# Designing a minibinder against an Fe2OG dioxygenase domain-containing protein

The target is an Fe2OG dioxygenase domain-containing protein from leotiomyceta.

Target sequence: MLLFKEKINYKLPNSNGFKAHLDAPAYDHIGGVNHVTVNIAVDEATIANGCLEVARGSHNMNVKLGPGEGGRIAADWEASADWVCLPLEPGDIVLFGSHLAHRSAPNKTDHGRPSVYATYSCKQDGTDLRERYYADRRVTFPPHYNRKPGEYYSAGMLTYGFHYFEKSATRTERFPGGEVTTST

Starting binder sequence: RVYLFLDYDDDDDDDEDLINEIDELFEKIKDKDDQIKIRKEILDVLDNDENVTTQSDLIKEVAKIMKKYA

A model of the two together, with the target as the first chain:
């Protein structure tokens, strides 16, 4: 498999979690839908510090998405799903496909929690998917310092800027009431 | 521990059987050094195995790795 992207998440103390979503909608427009993501625990992941939650069997289901919200899962589907918390010891790994429904609760502790995420593409899907992904993202959802004044980048926001993904306090300042931030 | 939530074809009963076998093997393999080796071998497959081109290939390779330590 080919390394597609990687990051270190730092889930801030008293932070919001990630809302329920699929990853595939971030890749469908470039032709890659069969990515594998590895989550590696650096510190212990617990219910109290907002461990990963998965909807059991969701990769084999027609997961309903919210209209006009990219990979965001519809509230009625989320409410009926069989959610399982995945506590992790340091060094434990989670391997998941791009069609798995996943979320995380808030980090309710006073300590931040680092973790590693690495996403791999299948060679069968092509060998240039990483290049296509970043080429599109630079145009449709560039860094804030490269944005044109008055441009909203609405299509790029739906694809790359899932507000629950960008709002993860693992990388950003906390916001009252879960308001959308424009910072990374 | 390793958790697997990989995409597989509903018509491929072999993949479902392999996932269930992998879950059972994780419960039986108690040696901490073996668990570390297993995780390292899985990550090496992701980075370096040219024959693993699909998620089904990955499920099969994880099962092979686990069986070496059973």
């Amino acid at each position: 498999m080919l390394l597609f992207k990687e990051k270190i998440n730092y889930k801030l103390p008293n932070s919001n979690g990630f809302k329920a979503h699929l990853d595939a909608p971030a890749y469908d427009h470039i032709g890659g839908v069969n990515h594998v993501t590895v989550n590696i625990a650096v510190d212990e992941a617990t219910i109290a510090n907002g461990c990963l939650e998965v909807a059991r069997g969701s990769h084999n289901m027609n997961v309903k998405l919210g209209p006009g919200e990219g990979g965001r899962i519809a509230a009625d589907w989320e409410a009926s799903a069989d959610w399982v918390c995945l506590p992790l010891e340091p060094g434990d790994i989670v391997l998941f496909g791009s069609h798995l429904a996943h979320r995380s609760a808030p980090n309710k502790t006073d300590h931040g929690r680092p973790s590693v995420y690495a996403t791999y593409s299948c060679k069968q899907d092509g060998t240039d998917l990483r290049e296509r992904y970043y080429a599109d993202r630079r145009v449709t959802f560039p860094p804030h310092y490269n944005r044109k004044p008055g441009e909203y980048y609405s299509a790029g926001m739906l694809t790359y800027g899932f507000h629950y993904f960008e709002k993860s306090a693992t990388r950003t300042e906390r916001f009252p009431g879960g308001e959308v931030t424009t910072s990374t | 521990r390793v958790y697997l939530f990989l995409d597989y074809d509903d018509d491929d009963d072999d993949d479902e059987d392999l996932i269930n076998e992998i879950d059972e093997l994780f419960e039986k393999i108690k040696d901490k050094d073996d668990q570390i080796k297993i995780r390292k071998e899985i990550l090496d497959v992701l980075d370096n195995d040219e024959n693993v081109t699909t998620q089904s290939d990955l499920i099969k390779e994880v099962a092979k790795i686990m069986k070496k330590y059973a």

All structures and binding outcomes described here are computed, not measured.

## The second helix and the loop after the strand

Q: What does L43M, in the binder's second helix, do to binding?

A: Predicted binding is about the same, so the starting design remains the parent sequence. Binder L43 rests against target I40, and the longer, flexible methionine also reaches target V38, to no apparent benefit.

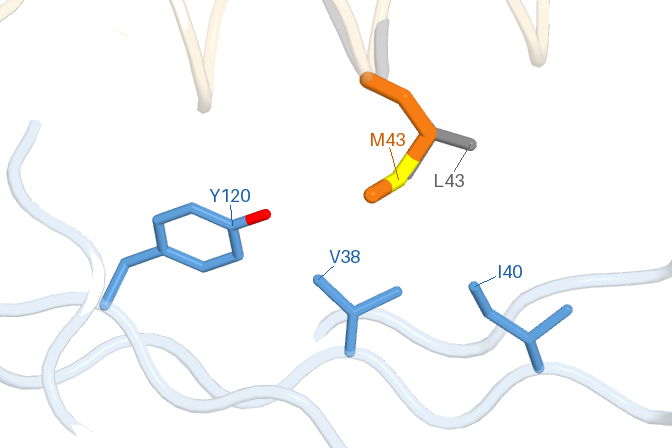
Binder mutation L43M, with the old side chain in gray, the new one in orange, and target V38, I40 and Y120 in blue. In every panel, a dashed line is a polar contact in that particular model; the text goes by what most predictions agree on, which may be fewer bonds.

Q: How does a candidate fare with binder mutations D7E and E50R in loops and R39G in the second helix?

A: Expected affinity hardly changes, and none is kept. Binder E7 retains the hydrogen bond to target H99 and adds bonds to the backbone of target S98 and H99. Glycine gives up binder R39's salt bridge to target D92, while position 50 has little contact either way. Gains and losses may cancel, or each may be small.

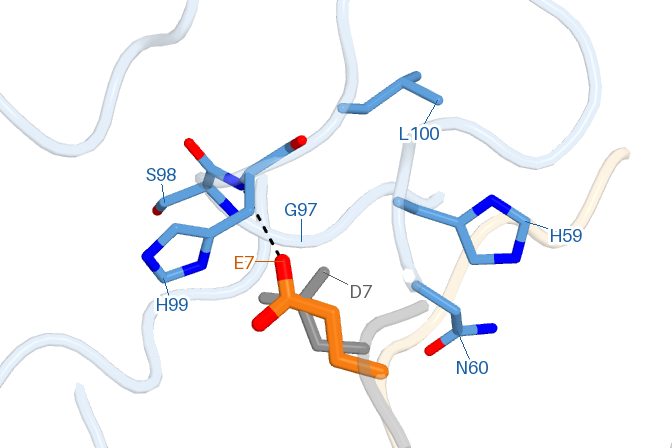
Binder mutation D7E beside target H59, N60, G97, S98, H99 and L100.

Q: What happens with R39Q alone in the binder's second helix?

A: Predicted binding holds steady, and the parent sequence stays. Glutamine still hydrogen-bonds to the backbone of target G91 but loses the salt bridge to target D92, suggesting that this charge pair is dispensable.

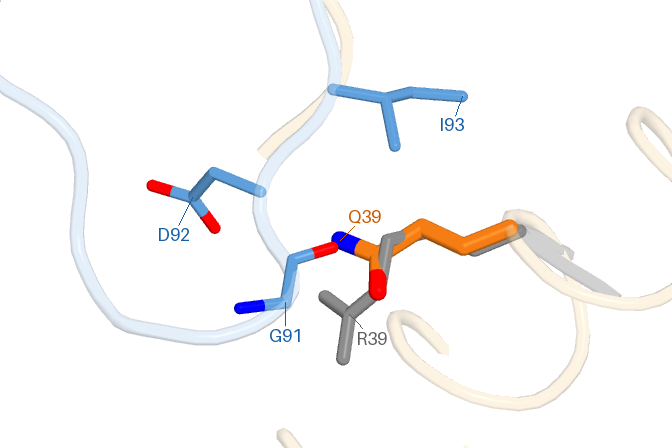
Binder mutation R39Q near target G91, D92 and I93.

## The stretch facing target Y120 to Q124

Q: What is the effect of T53D, in the loop between the binder's second and third helices?

A: It is predicted to improve binding, and this candidate becomes the parent sequence. Threonine simply lies against target K123, whereas aspartate also touches target C122 and hydrogen-bonds to the backbone of target K123 and Q124. A carboxylate is a good partner for backbone NH groups, which probably outweighs the contacts lost at binder Y3, D7 and Y8.

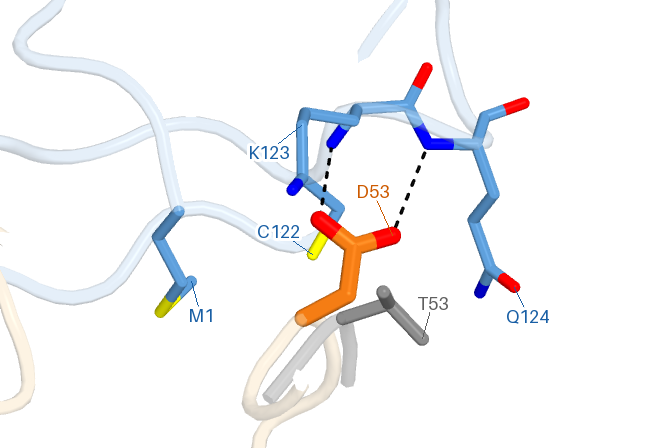
Binder mutation T53D with target M1, C122, K123 and Q124.

Q: How does D47V, in the binder's second helix, compare?

A: Expected affinity is similar, and the mutation is left out. Valine keeps aspartate's contact with target Y120 but cannot make its hydrogen bond. Added nonpolar contact between binder L46 and target M1 and V38 may compensate.

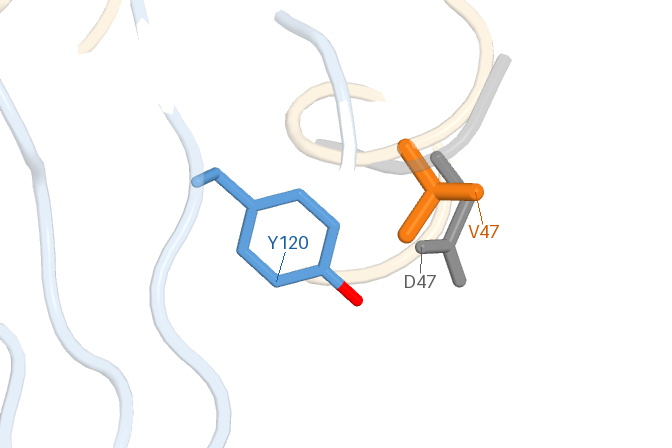
Binder mutation D47V next to target Y120.

## The strand and the surrounding loops and helices

Q: What follows from Y3F and F5L in the binder's strand, with Q55E in its third helix?

A: This candidate is a poorer predicted binder and is set aside. The strand keeps its backbone pairing with target I93, L95 and G97, and binder F3 packs as tyrosine does. However, the smaller binder L5 no longer reaches target L86, and binder E55 loses the hydrogen bonds to the backbone of target N34 and H35, perhaps because it lacks glutamine's amide donor. Either loss could be responsible.

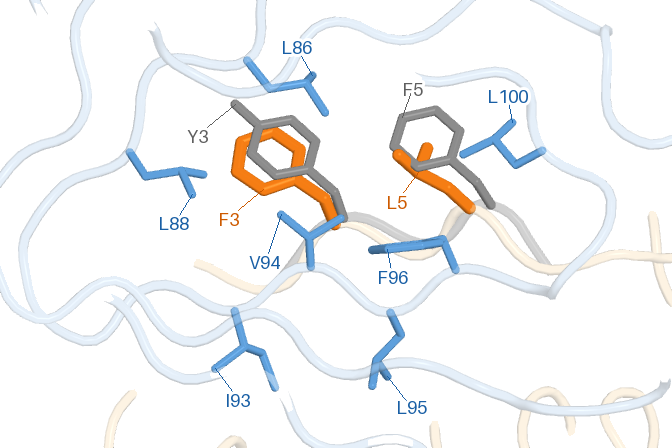
Binder mutations F5L and Y3F among target L86, L88, I93, V94, L95, F96 and L100.

Q: What comes of pairing D7H, just past the binder's strand, with K32R in its second helix?

A: Predicted binding barely moves, and neither is adopted. Binder position 7 trades a hydrogen bond with target H99 for one with target N60. Arginine, though still positive, loses binder K32's salt bridge to target E89 and only grazes target P90. Both sites appear tolerant.

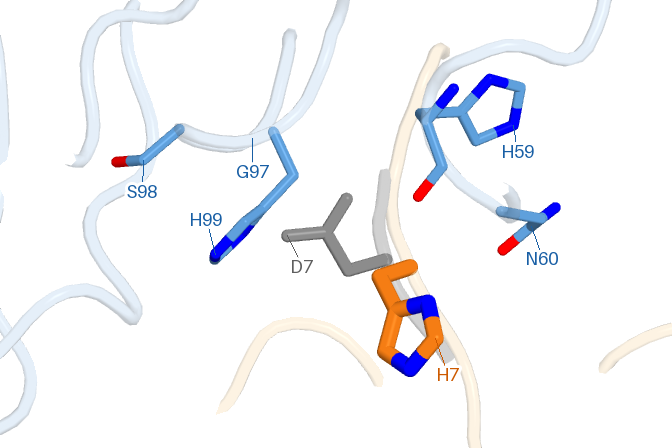
Binder mutation D7H near target H59, N60, G97, S98 and H99.

Q: How does the binder respond to D7Q in that loop, with Q35F and R39Q in the second helix?

A: The combination is expected to enhance affinity, and all three enter the parent sequence. Binder Q7 shifts from target H99 to a hydrogen bond with the backbone of target H59, while binder F35 only brushes target G91. Binder Q39 replaces the salt bridge to target D92 with a bond to that residue's backbone and gains contact with target I40. Binder I42 also settles against target I93 and L95. Closer seating of the helix may explain the gain, but no single mutation can be credited, and R39Q alone is neutral in the starting design.

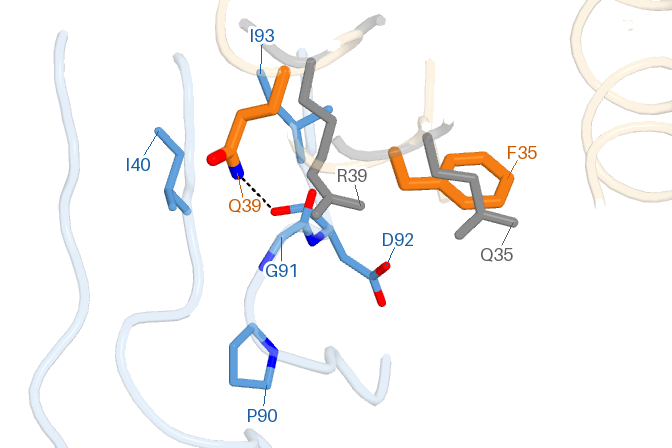
Binder mutations R39Q and Q35F with target I40, P90, G91, D92 and I93.

## The first and second helices and their neighbors

Q: What do binder mutations D10E in the loop after the strand, E16K in the first helix and D47V in the second do together?

A: Predicted binding is far weaker, so the parent sequence stands. Binder V47 again lacks the hydrogen bond to target Y120, and binder Q39 loses its packing against target I40 and G91 and its bond to the backbone of target D92. Binder positions 10 and 16 have little or no target contact. Since D47V alone is neutral in an earlier parent sequence, the contacts do not readily explain so large a drop.

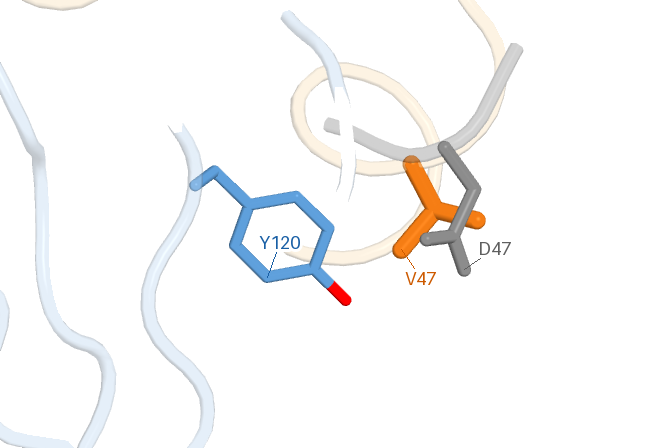
Binder mutation D47V facing target Y120.

Q: What about D10E with F26N, in the binder's first helix?

A: The pair is predicted to boost binding, and both are carried forward. Neither position has a lasting target contact before or after. Binder K32 regains its salt bridge to target E89, but the contacts otherwise leave the gain unexplained. An indirect effect on the binder's fold is possible.

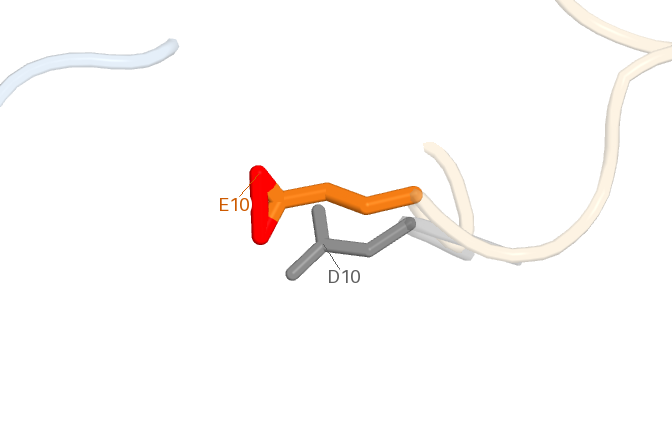
Binder mutation D10E, with no target residue near enough to be drawn.

Q: How does a candidate with F5H in the binder's strand and K32H and D47W in its second helix perform?

A: It is predicted to impair binding severely and is dropped. Binder H5 keeps the backbone pairing but loses phenylalanine's contacts with target V54, H59, L86 and V94. Binder H32 exchanges the salt bridge for a bond to the backbone of target P90, and binder W47 leaves target Y120 for target L3. A polar ring in a largely hydrophobic pocket is a plausible cause, although the other mutations may contribute.

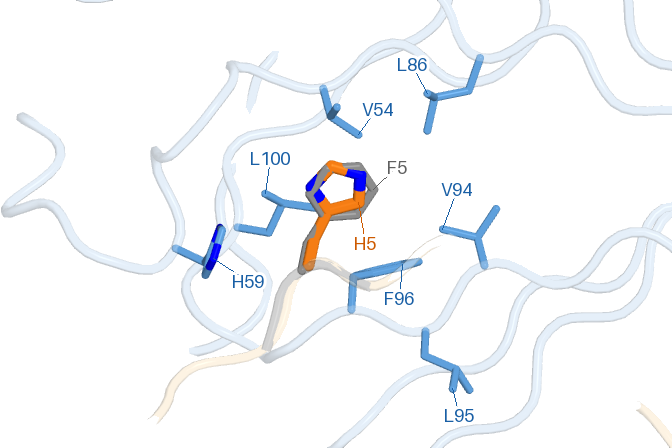
Binder mutation F5H among target V54, H59, L86, V94, L95, F96 and L100.

## From the second helix to the third

Q: What is the result of Q39E in the binder's second helix with D53R in the following loop?

A: These mutations are expected to reduce affinity, and neither is retained. Binder E39 still touches target I40 but loses target G91, I93 and the bond to the backbone of D92. Binder R53 only skims target C122, K123 and Q124, and its side chain cannot accept the hydrogen bonds that aspartate does. Both changes could matter.

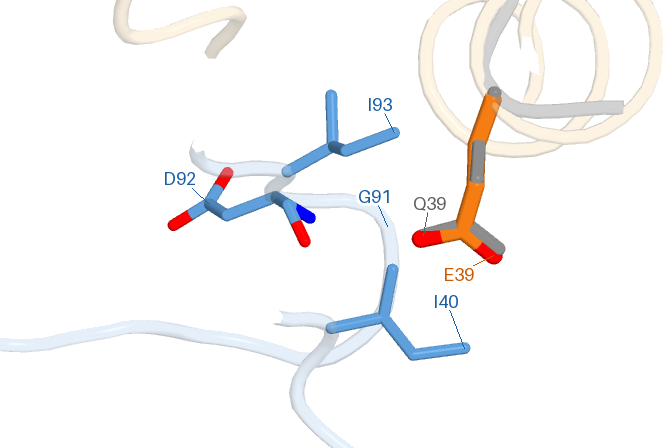
Binder mutation Q39E beside target I40, G91, D92 and I93.

Q: What if Q39E comes instead with binder mutations F35Y in the same helix and V52N in the loop?

A: Predicted binding is weaker, and the parent sequence is unchanged. Binder Y35 remains marginal, and binder N52 preserves the backbone pairing with target M1, though binder L46 loses target M1 and binder D53 loses target C122. Binder E39 sheds the same contacts as in the previous candidate. Because even glycine is tolerated there in an earlier candidate, repulsion from target D92 is a reasonable suspicion, but Q39E is not tested alone.

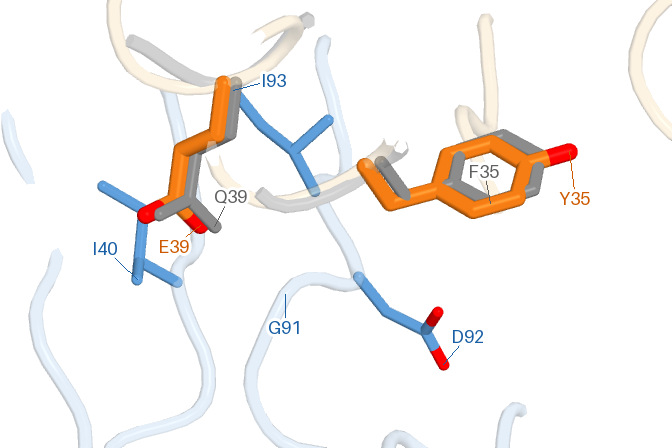
Binder mutations Q39E and F35Y near target I40, G91, D92 and I93.

Q: How do F35N in the binder's second helix and L58M in its third affect binding?

A: Expected affinity is about level, and both are passed over. Binder N35 has the same faint contact with target G91 as phenylalanine, so the ring seems unnecessary. Binder M58 swaps leucine's packing against target V36 for glancing contacts with target M1, V36 and L95.

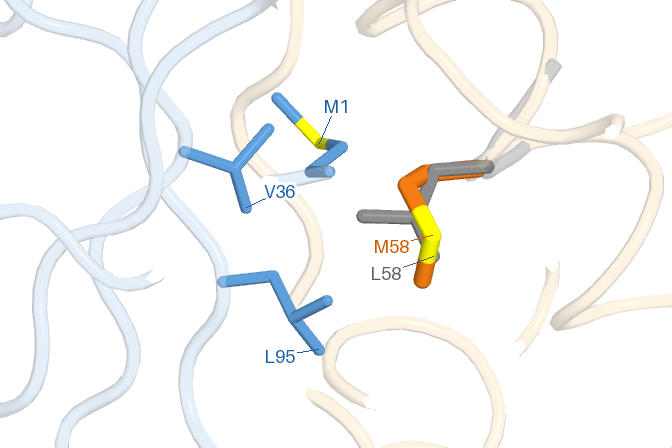
Binder mutation L58M with target M1, V36 and L95.

## Along target L86 to F96

Q: What does Y3M do in the binder's strand?

A: It leaves predicted binding much as it is, so tyrosine stays. Methionine keeps the backbone pairing and the contacts with target L88 and V94, touching target D92 instead of L86. A flexible nonpolar side chain can apparently stand in for this ring.

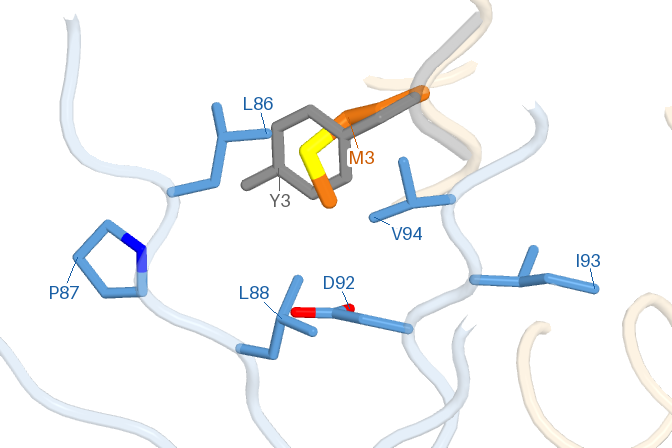
Binder mutation Y3M among target L86, P87, L88, D92, I93 and V94.

Q: What happens when K32D reverses a charge in the binder's second helix?

A: No clear change in affinity is expected, and lysine remains. The salt bridge with target E89 gives way to neighboring negative charges. Water may screen them, which would fit the tolerated loss of this bridge in the K32R candidate.

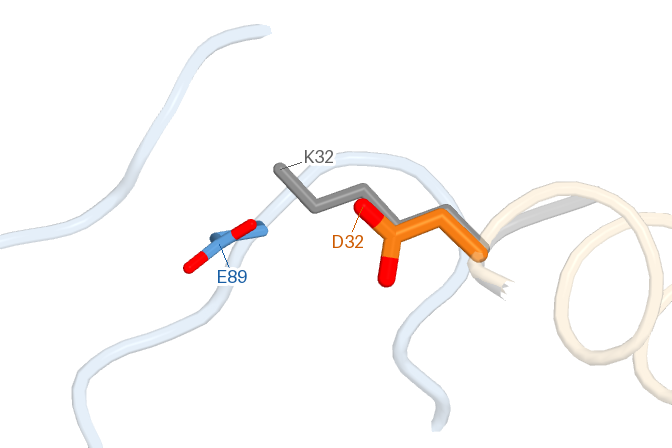
Binder mutation K32D opposite target E89.

Q: How does the binder fare with L6Y just after its strand and I42V in its second helix?

A: The pair is predicted to diminish binding and is not kept. Binder Y6 still meets target L95 and F96 but loses leucine's contact with target V36. Binder V42 retains target I93 and L95, while binder Q39 loses target I93. The bulkier tyrosine or the shorter valine may fit this nonpolar surface less snugly.

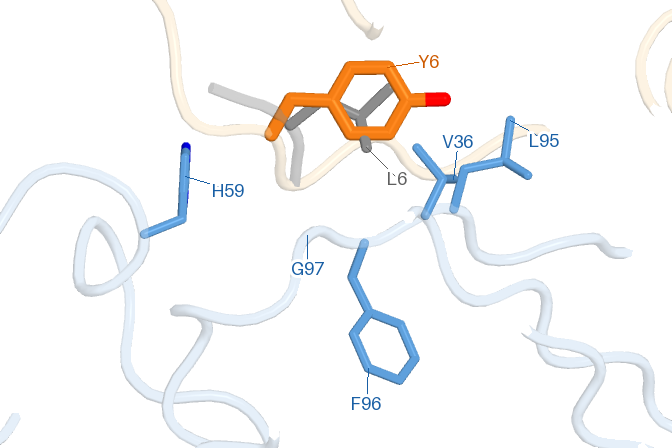
Binder mutation L6Y near target V36, H59, L95, F96 and G97.

## The whole interface

The best design carries D7Q, D10E, F26N, Q35F, R39Q and T53D. It is a far better predicted binder than the starting design, and its interface is modelled with confidence.

Final binder sequence: RVYLFLQYDEDDDDDEDLINEIDELNEKIKDKDDFIKIQKEILDVLDNDENVDTQSDLIKEVAKIMKKYA

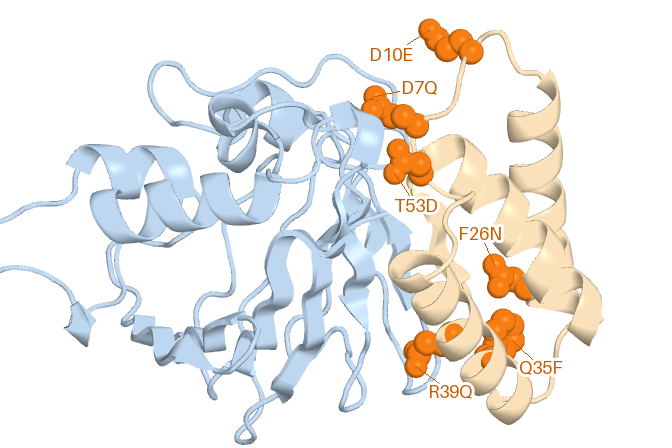
The final complex, with the target in pale blue, the binder in pale orange and the side chains that differ from the start as orange spheres.

The predictions favor a binder strand that pairs with the backbone of target I93, L95 and G97 and covers the adjacent surface with hydrophobic side chains. Binder position 3 accepts tyrosine or methionine, while phenylalanine at 5 and leucine at 6 appear preferable. From the helices, binder I42, L43, L46 and L58 extend this cover over target I93, L95, I40, M1, Y120 and V36.

Among polar residues, the clearest preference is for aspartate at binder position 53, accepting hydrogen bonds from the backbone of target K123 and Q124. Neutral glutamines at binder positions 39 and 55 also bond to the target backbone. Binder position 7 tolerates several polar side chains, and the salt bridges to target E89 and D92 seem optional.

The predictions disfavor candidates with a smaller or polar residue at binder position 5, glutamate at 39 or 55, arginine at 53, L6Y with I42V, or D47V with D10E and E16K. Each of these cautions rests on combined mutations, so the individual causes remain uncertain.